The site on this PAAR motif-containing protein from Micromonospora poses a mixed chemical problem. It offers backbone groups for hydrogen bonding, aliphatic side chains and positively charged residues, and a small binder must accommodate them all on one surface.

Target sequence: MAKVLISSSTVSCPAQGTVTPTGRPRLTVGGTPVVRLDGINGKTVSGCTTPTDPNTSSVQCQTVVSVGSAAGKLRVDGAGVALETSTGSTSGSQPTLSFTAGQSKLTAV

Starting minibinder, 76 residues: SNDDDLELAAREEGNSLRITREGDTYVFRLITADGVPRVLRAKSKAALARRIRRFFRGSTSPAAIGAEILINALLQ

The binder's first strand pairs with the target, the backbones of Ala9 and Arg11 bonding to those of target Thr107 and Lys105. Along this strand, Asp5, Glu7 and Leu8 lie against target Lys73, Met1 and Leu74 respectively, and Glu12 forms a salt bridge with target Lys105. Binder Asn2 bonds to target Lys73, while Ile69 in the second helix and the terminal Gln76 complete the interface.

All structures and binding outcomes here are predictions, with no affinity measurements behind them. Each mutant is made from, and compared with, the best design so far, called the working design.

## Mutant 1: A10E and N72Y

For the A10E and N72Y mutant, binding to the target probably deteriorates. Ala10 in the first strand only grazes target Lys105, as Asn72 in the second helix does target Leu27. The mutant cannot be placed reliably on the target, so its contacts cannot show which larger side chain is responsible. Neither swap is kept.

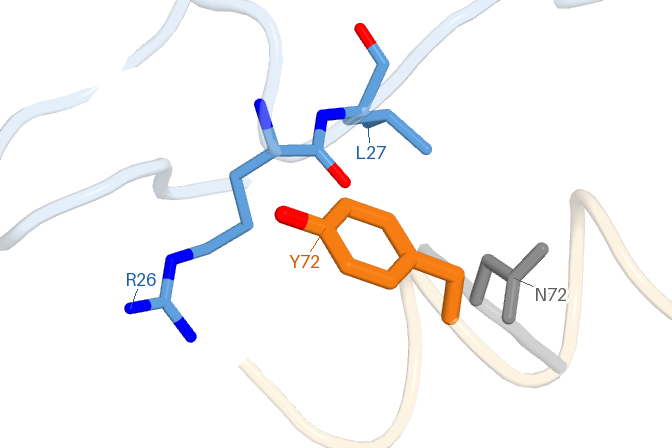
N72Y overlaid on the earlier pose near target Arg26 and Leu27, with the old side chain gray, the new one orange and target residues blue. Only one of the repeated predictions is pictured each time, with dashes for its possible hydrogen bonds; the text goes by what most predictions agree on, which may be fewer bonds.

## Mutant 2: A9R and I69L

With A9R and I69L, affinity will probably increase. Arg9 keeps the backbone bond to target Thr107 and also reaches target Met1. Leu69 retains the isoleucine's contacts with target Lys105 and Leu106 and adds Val29. The extra packing may outweigh the contacts lost between binder Asp5 and target Lys73 and between binder Gln76 and target Arg26, though neither swap can be credited alone. Both enter the working design.

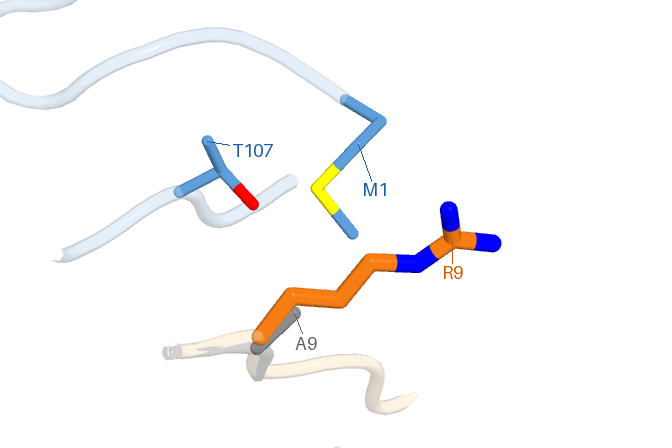
A9R beside target Met1 and Thr107.

## Mutant 3: D4N and A73T

The predicted affinity conferred by D4N and A73T trails that of the working design by a wide margin. Loop residue Asp4 brushes target Lys73, and helical Ala73 sits just within reach of target Leu27, Leu74 and Leu106. No dependable complex emerges afterwards. Either the lost negative charge or crowding by the branched, polar threonine could be the cause, and both swaps are dropped.

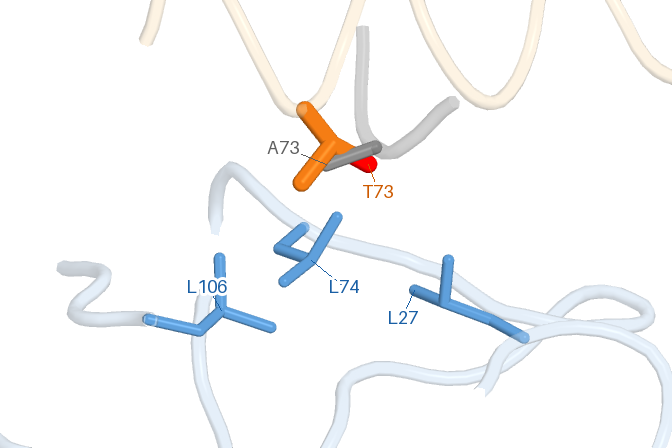
A73T with target Leu27, Leu74 and Leu106.

## Mutant 4: L8W and R9H

The L8W and R9H mutant is expected to bind much more weakly. In the working design, Leu8 lightly touches target Leu74, Thr107 and Ala108, while Arg9 rests against target Met1. The mutant's placement is uncertain. A bulky indole may not fit beside the paired strand, or histidine may replace arginine poorly. The working design stands.

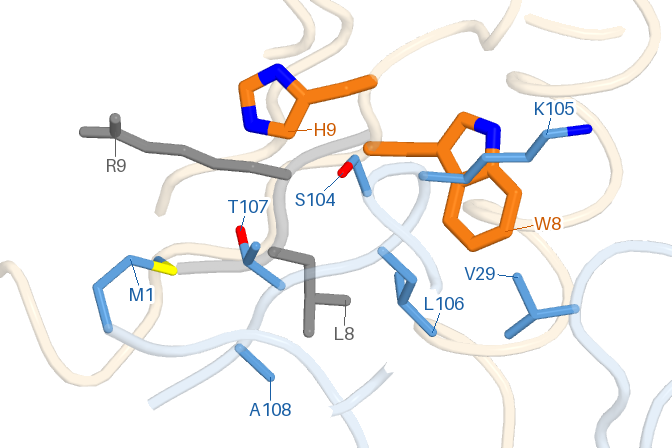
L8W and R9H overlaid on the earlier pose, with target Met1, Val29 and Ser104 through Ala108.

## Mutant 5: A10D

Per the model, A10D probably impairs recognition of the target severely. Ala10 has only marginal contact with target Lys105, yet aspartate here leaves no credible binding mode. The position lies between the binder's backbone-pairing residues, where a carboxylate may be hard to accommodate, consistent with the earlier mutant containing Glu10. Alanine stays.

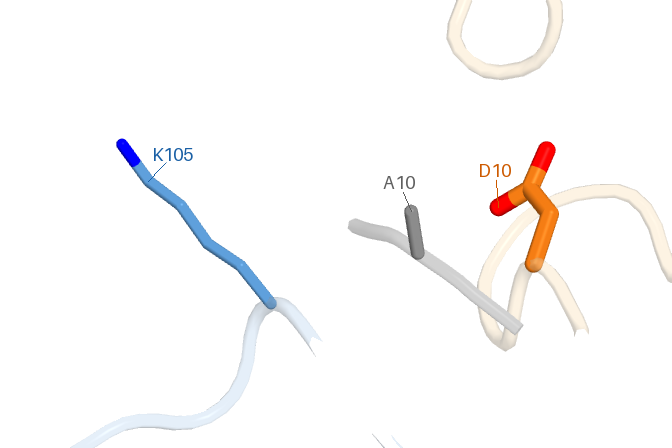
A10D next to target Lys105.

## Mutant 6: L8R

For the L8R mutant, binding probably deteriorates sharply. Leucine's light contacts with target Leu74, Thr107 and Ala108 give way to an unresolved interface. This single swap suggests that a long, charged side chain suits these largely nonpolar surroundings poorly, and it is discarded.

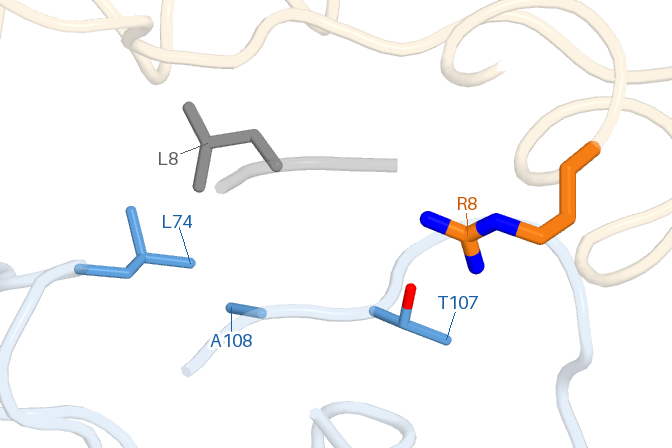
L8R superimposed on the earlier pose, with target Leu74, Thr107 and Ala108.

## Mutant 7: E7L

With E7L, affinity will probably increase substantially. Whereas Glu7 lies against target Met1, Leu7 lies against target Lys73, plausibly along the lysine's hydrocarbon stem. Binder Leu6 now meets target Met1 and binder Gln76 gains target Leu74, while Asn2 loses its hydrogen bond and Arg9 its packing. Better nonpolar contact along the strand may explain the gain, and the swap is carried forward.

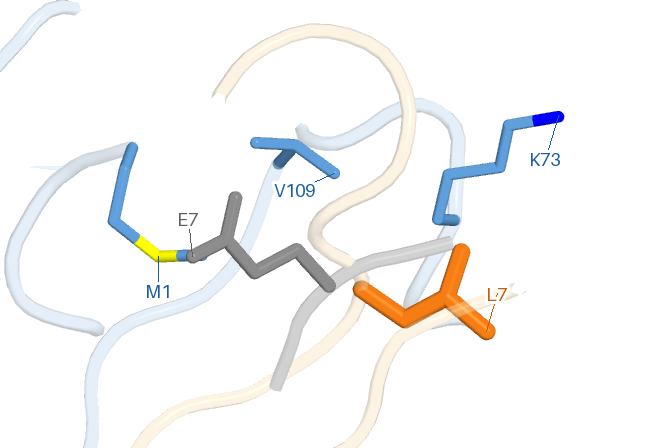
E7L among target Met1, Lys73 and Val109.

## Mutant 8: R11N and R18E

The computed affinity conferred by R11N and R18E exceeds that of the working design. Asn11 preserves the backbone bond to target Lys105, and position 18, in the second strand, has no persistent target contact before or after. Binder Arg9 regains target Met1. Contacts explain little here, although reduced positive charge may suit a site rich in lysine and arginine. Both swaps are retained.

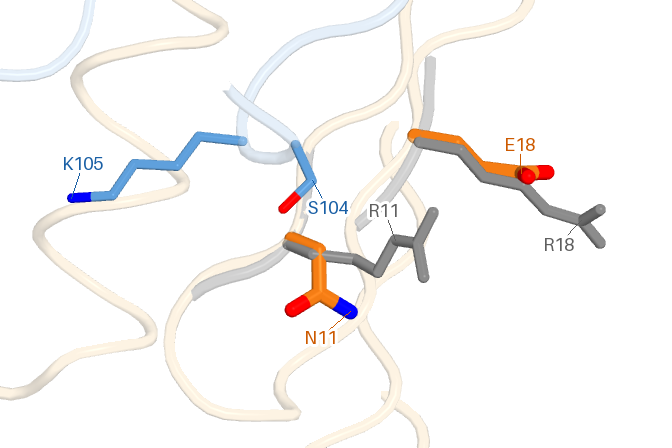
R11N and R18E, shown with target Ser104 and Lys105.

## Mutant 9: L7K and R9Y

The L7K and R9Y mutant is predicted to bind far less well. Position 7 shifts from target Lys73 to Met1, perhaps through charge repulsion. Tyr9 lies against target Met1 and Thr107 and keeps the backbone pairing, but lacks a further hydrogen bond that Arg9 now makes to Thr107. Binder Leu8 also trades target Leu74 for Ala108. Either swap could unsettle the strand, and neither is adopted.

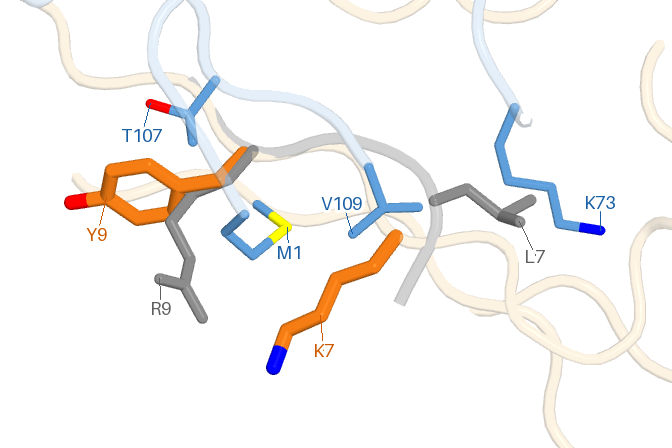
L7K and R9Y with target Met1, Lys73, Thr107 and Val109.

## Mutant 10: E12L

According to the model, E12L probably weakens recognition greatly. Glu12, in the first strand, both lies against target Lys105 and pairs with its charge. Leucine cannot form that salt bridge, and the mutant finds no convincing position on the target. The charge pair therefore appears to be an anchor, and glutamate remains.

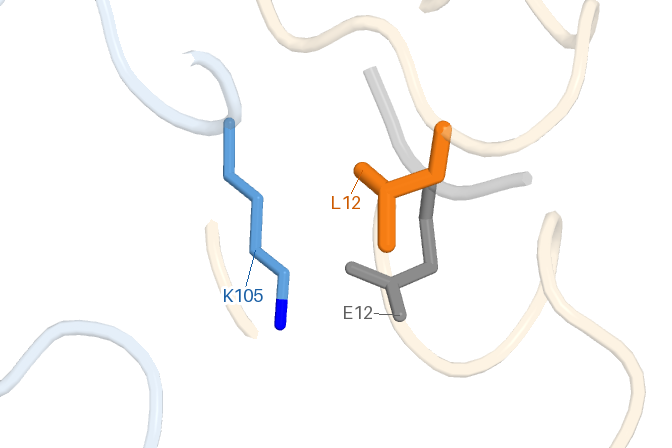
E12L beside target Lys105.

## Mutant 11: L6V and L70S

For the L6V and L70S mutant, binding probably declines. Val6 still reaches target Met1, but helical Ser70 gives up leucine's faint contact with target Leu106, and binder Leu8 loses its packing against target Leu74. Both swaps remove hydrocarbon, which may loosen the interface or the binder's own fold. They are set aside.

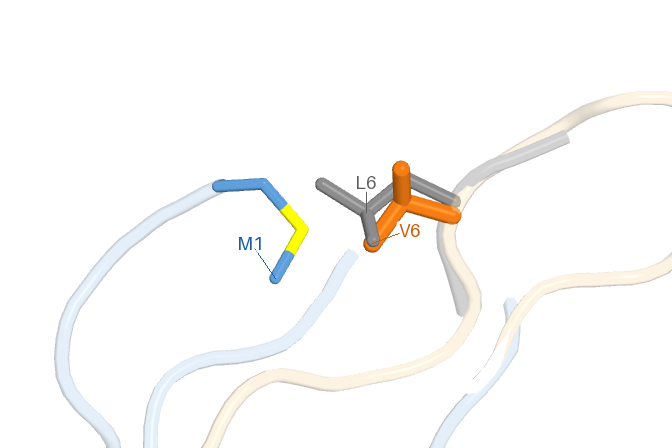
L6V next to target Met1.

## Mutant 12: R9E and L70I

With R9E and L70I, affinity will probably fall steeply. Glu9 keeps the contact with target Met1 and the backbone pairing with target Thr107, but lacks the additional bond to Thr107 seen with arginine. Ile70 no longer grazes target Leu106. These modest changes do not fully explain so large a loss. The working design is unchanged.

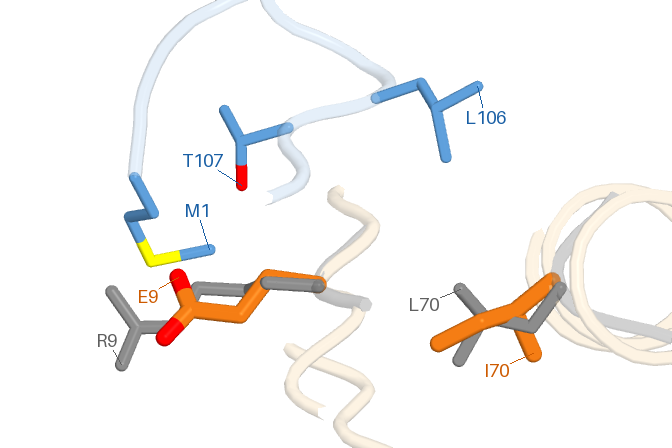
R9E and L70I with target Met1, Leu106 and Thr107.

## Mutant 13: L6F and R9E

The modelled affinity conferred by L6F and R9E falls far below that of the working design. Binder Leu6 and Arg9 both rest on target Met1, whereas the mutant has no well-defined bound arrangement. A second large loss involving Glu9 casts suspicion on it, although the aromatic ring at position 6 may contribute. Neither swap is kept.

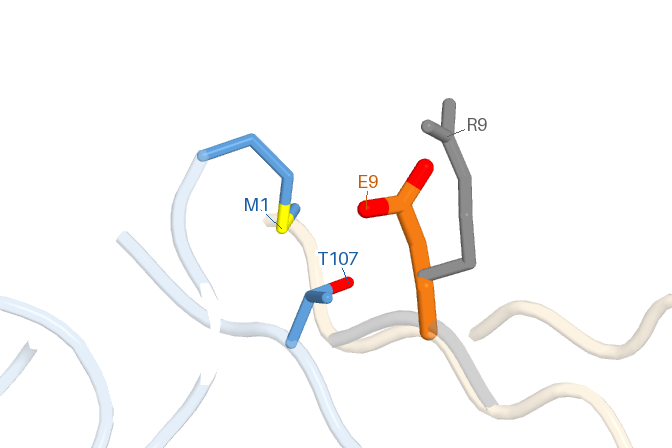
R9E overlaid on the earlier pose, with target Met1 and Thr107.

## Mutant 14: D5E

The D5E mutant is expected to bind about as well as the working design. Asp5, early in the first strand, has no lasting target contact at this stage. The longer glutamate reaches target Lys73 and forms a salt bridge, and binder Leu8 adds target Ala108. The cost of desolvating and ordering flexible charged side chains may cancel the benefit. Aspartate stays.

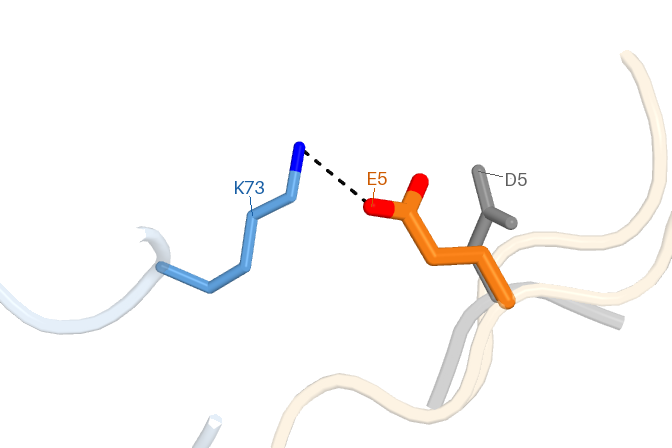
D5E beside target Lys73.

## Mutant 15: L8K and L70M

Per the model, L8K with L70M probably impairs recognition markedly. Beforehand, Leu8 sits against target Leu74 and Leu70 skims target Leu106; afterwards, no trustworthy complex is obtained. The resemblance to L8R points to the charge at position 8, though methionine's share is unknown. Both swaps are rejected.

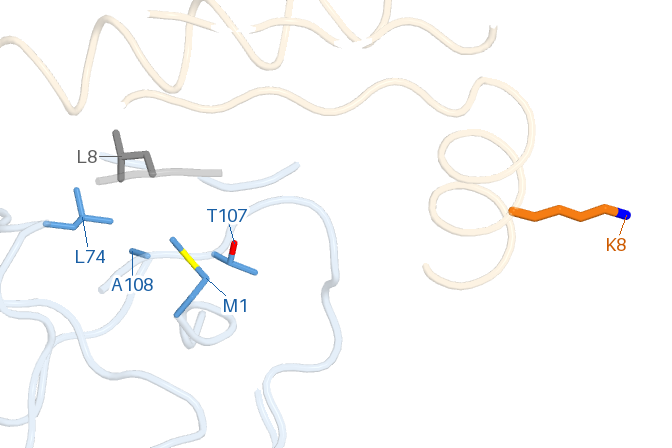
L8K superimposed on the earlier pose, with target Met1, Leu74, Thr107 and Ala108.

## Mutant 16: L8V and L69Q

For the L8V and L69Q mutant, binding probably deteriorates greatly. Valine shortens the side chain that meets target Leu74, and glutamine puts a polar amide where Leu69 contacts target Val29, Lys105 and Leu106. Weaker hydrophobic packing at either position is plausible, but the mutant's bound geometry is too uncertain to tell. Both leucines remain.

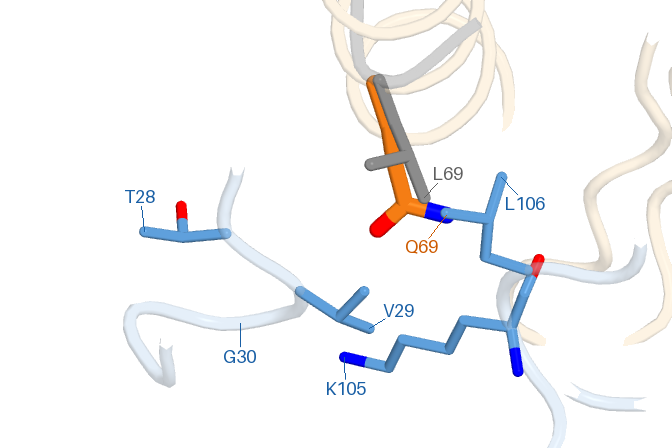
L69Q with target Thr28, Val29, Gly30, Lys105 and Leu106.

## Mutant 17: L6E and E12A

With L6E and E12A, affinity will probably decrease sharply. The first swap puts a charge where Leu6 meets target Met1, and the second removes the carboxylate paired with target Lys105. No reliable interface results. As with E12L, losing the salt bridge may be enough, though Glu6 could add to the damage. Neither swap is carried forward.

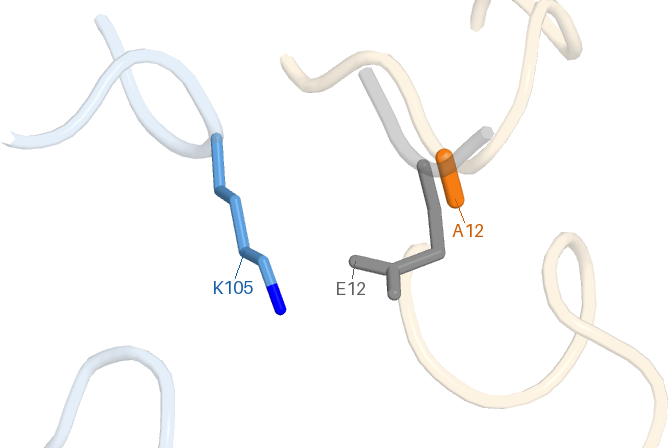
E12A overlaid on the earlier pose beside target Lys105.

## The resulting design and the target's preferences

The best design overall is mutant 8, which carries E7L, A9R, R11N, R18E and I69L. It is predicted to bind far better than the starting design, with a confidently modelled interface.

Final sequence: SNDDDLLLRANEEGNSLEITREGDTYVFRLITADGVPRVLRAKSKAALARRIRRFFRGSTSPAAIGAELLINALLQ

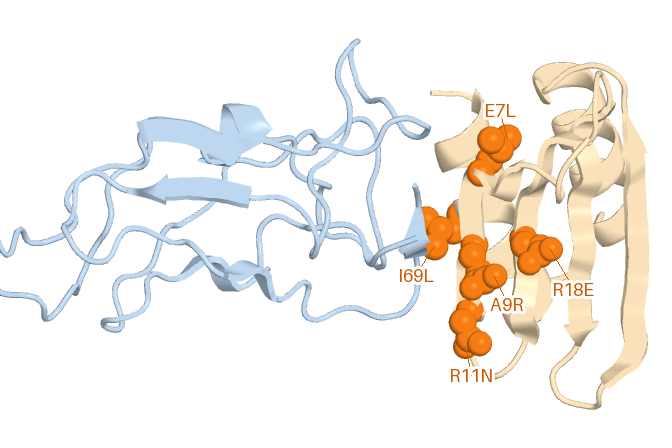
The whole final complex, with the target pale blue, the binder pale orange and side chains that differ from the start as orange spheres.

The predictions favor a binder strand whose backbone pairs with target Thr107 and Lys105 through positions 9 and 11, preceded by leucines at 6, 7 and 8 against target Met1, Lys73 and Leu74. Single swaps give the clearest support to Leu7, Leu8, Ala10 and Glu12, the last supplying the salt bridge to target Lys105. Arg9 and Leu69 are favored as a pair, as are Asn11 and Glu18, so their individual contributions remain open. Beyond the strand, Leu69 covers target Val29, Lys105 and Leu106, and Gln76 rests on target Arg26, Leu27 and Val76.

The predictions disfavor positive charge at binder position 8, an acidic residue at 10 and loss of the carboxylate at 12. More tentatively, they argue against lysine at 7, replacing Arg9, or making positions 6, 69 and 70 polar. Acidic residues are not favored merely for being near a target lysine: the salt bridge from position 12 appears important, whereas adding one from position 5 leaves predicted binding about the same.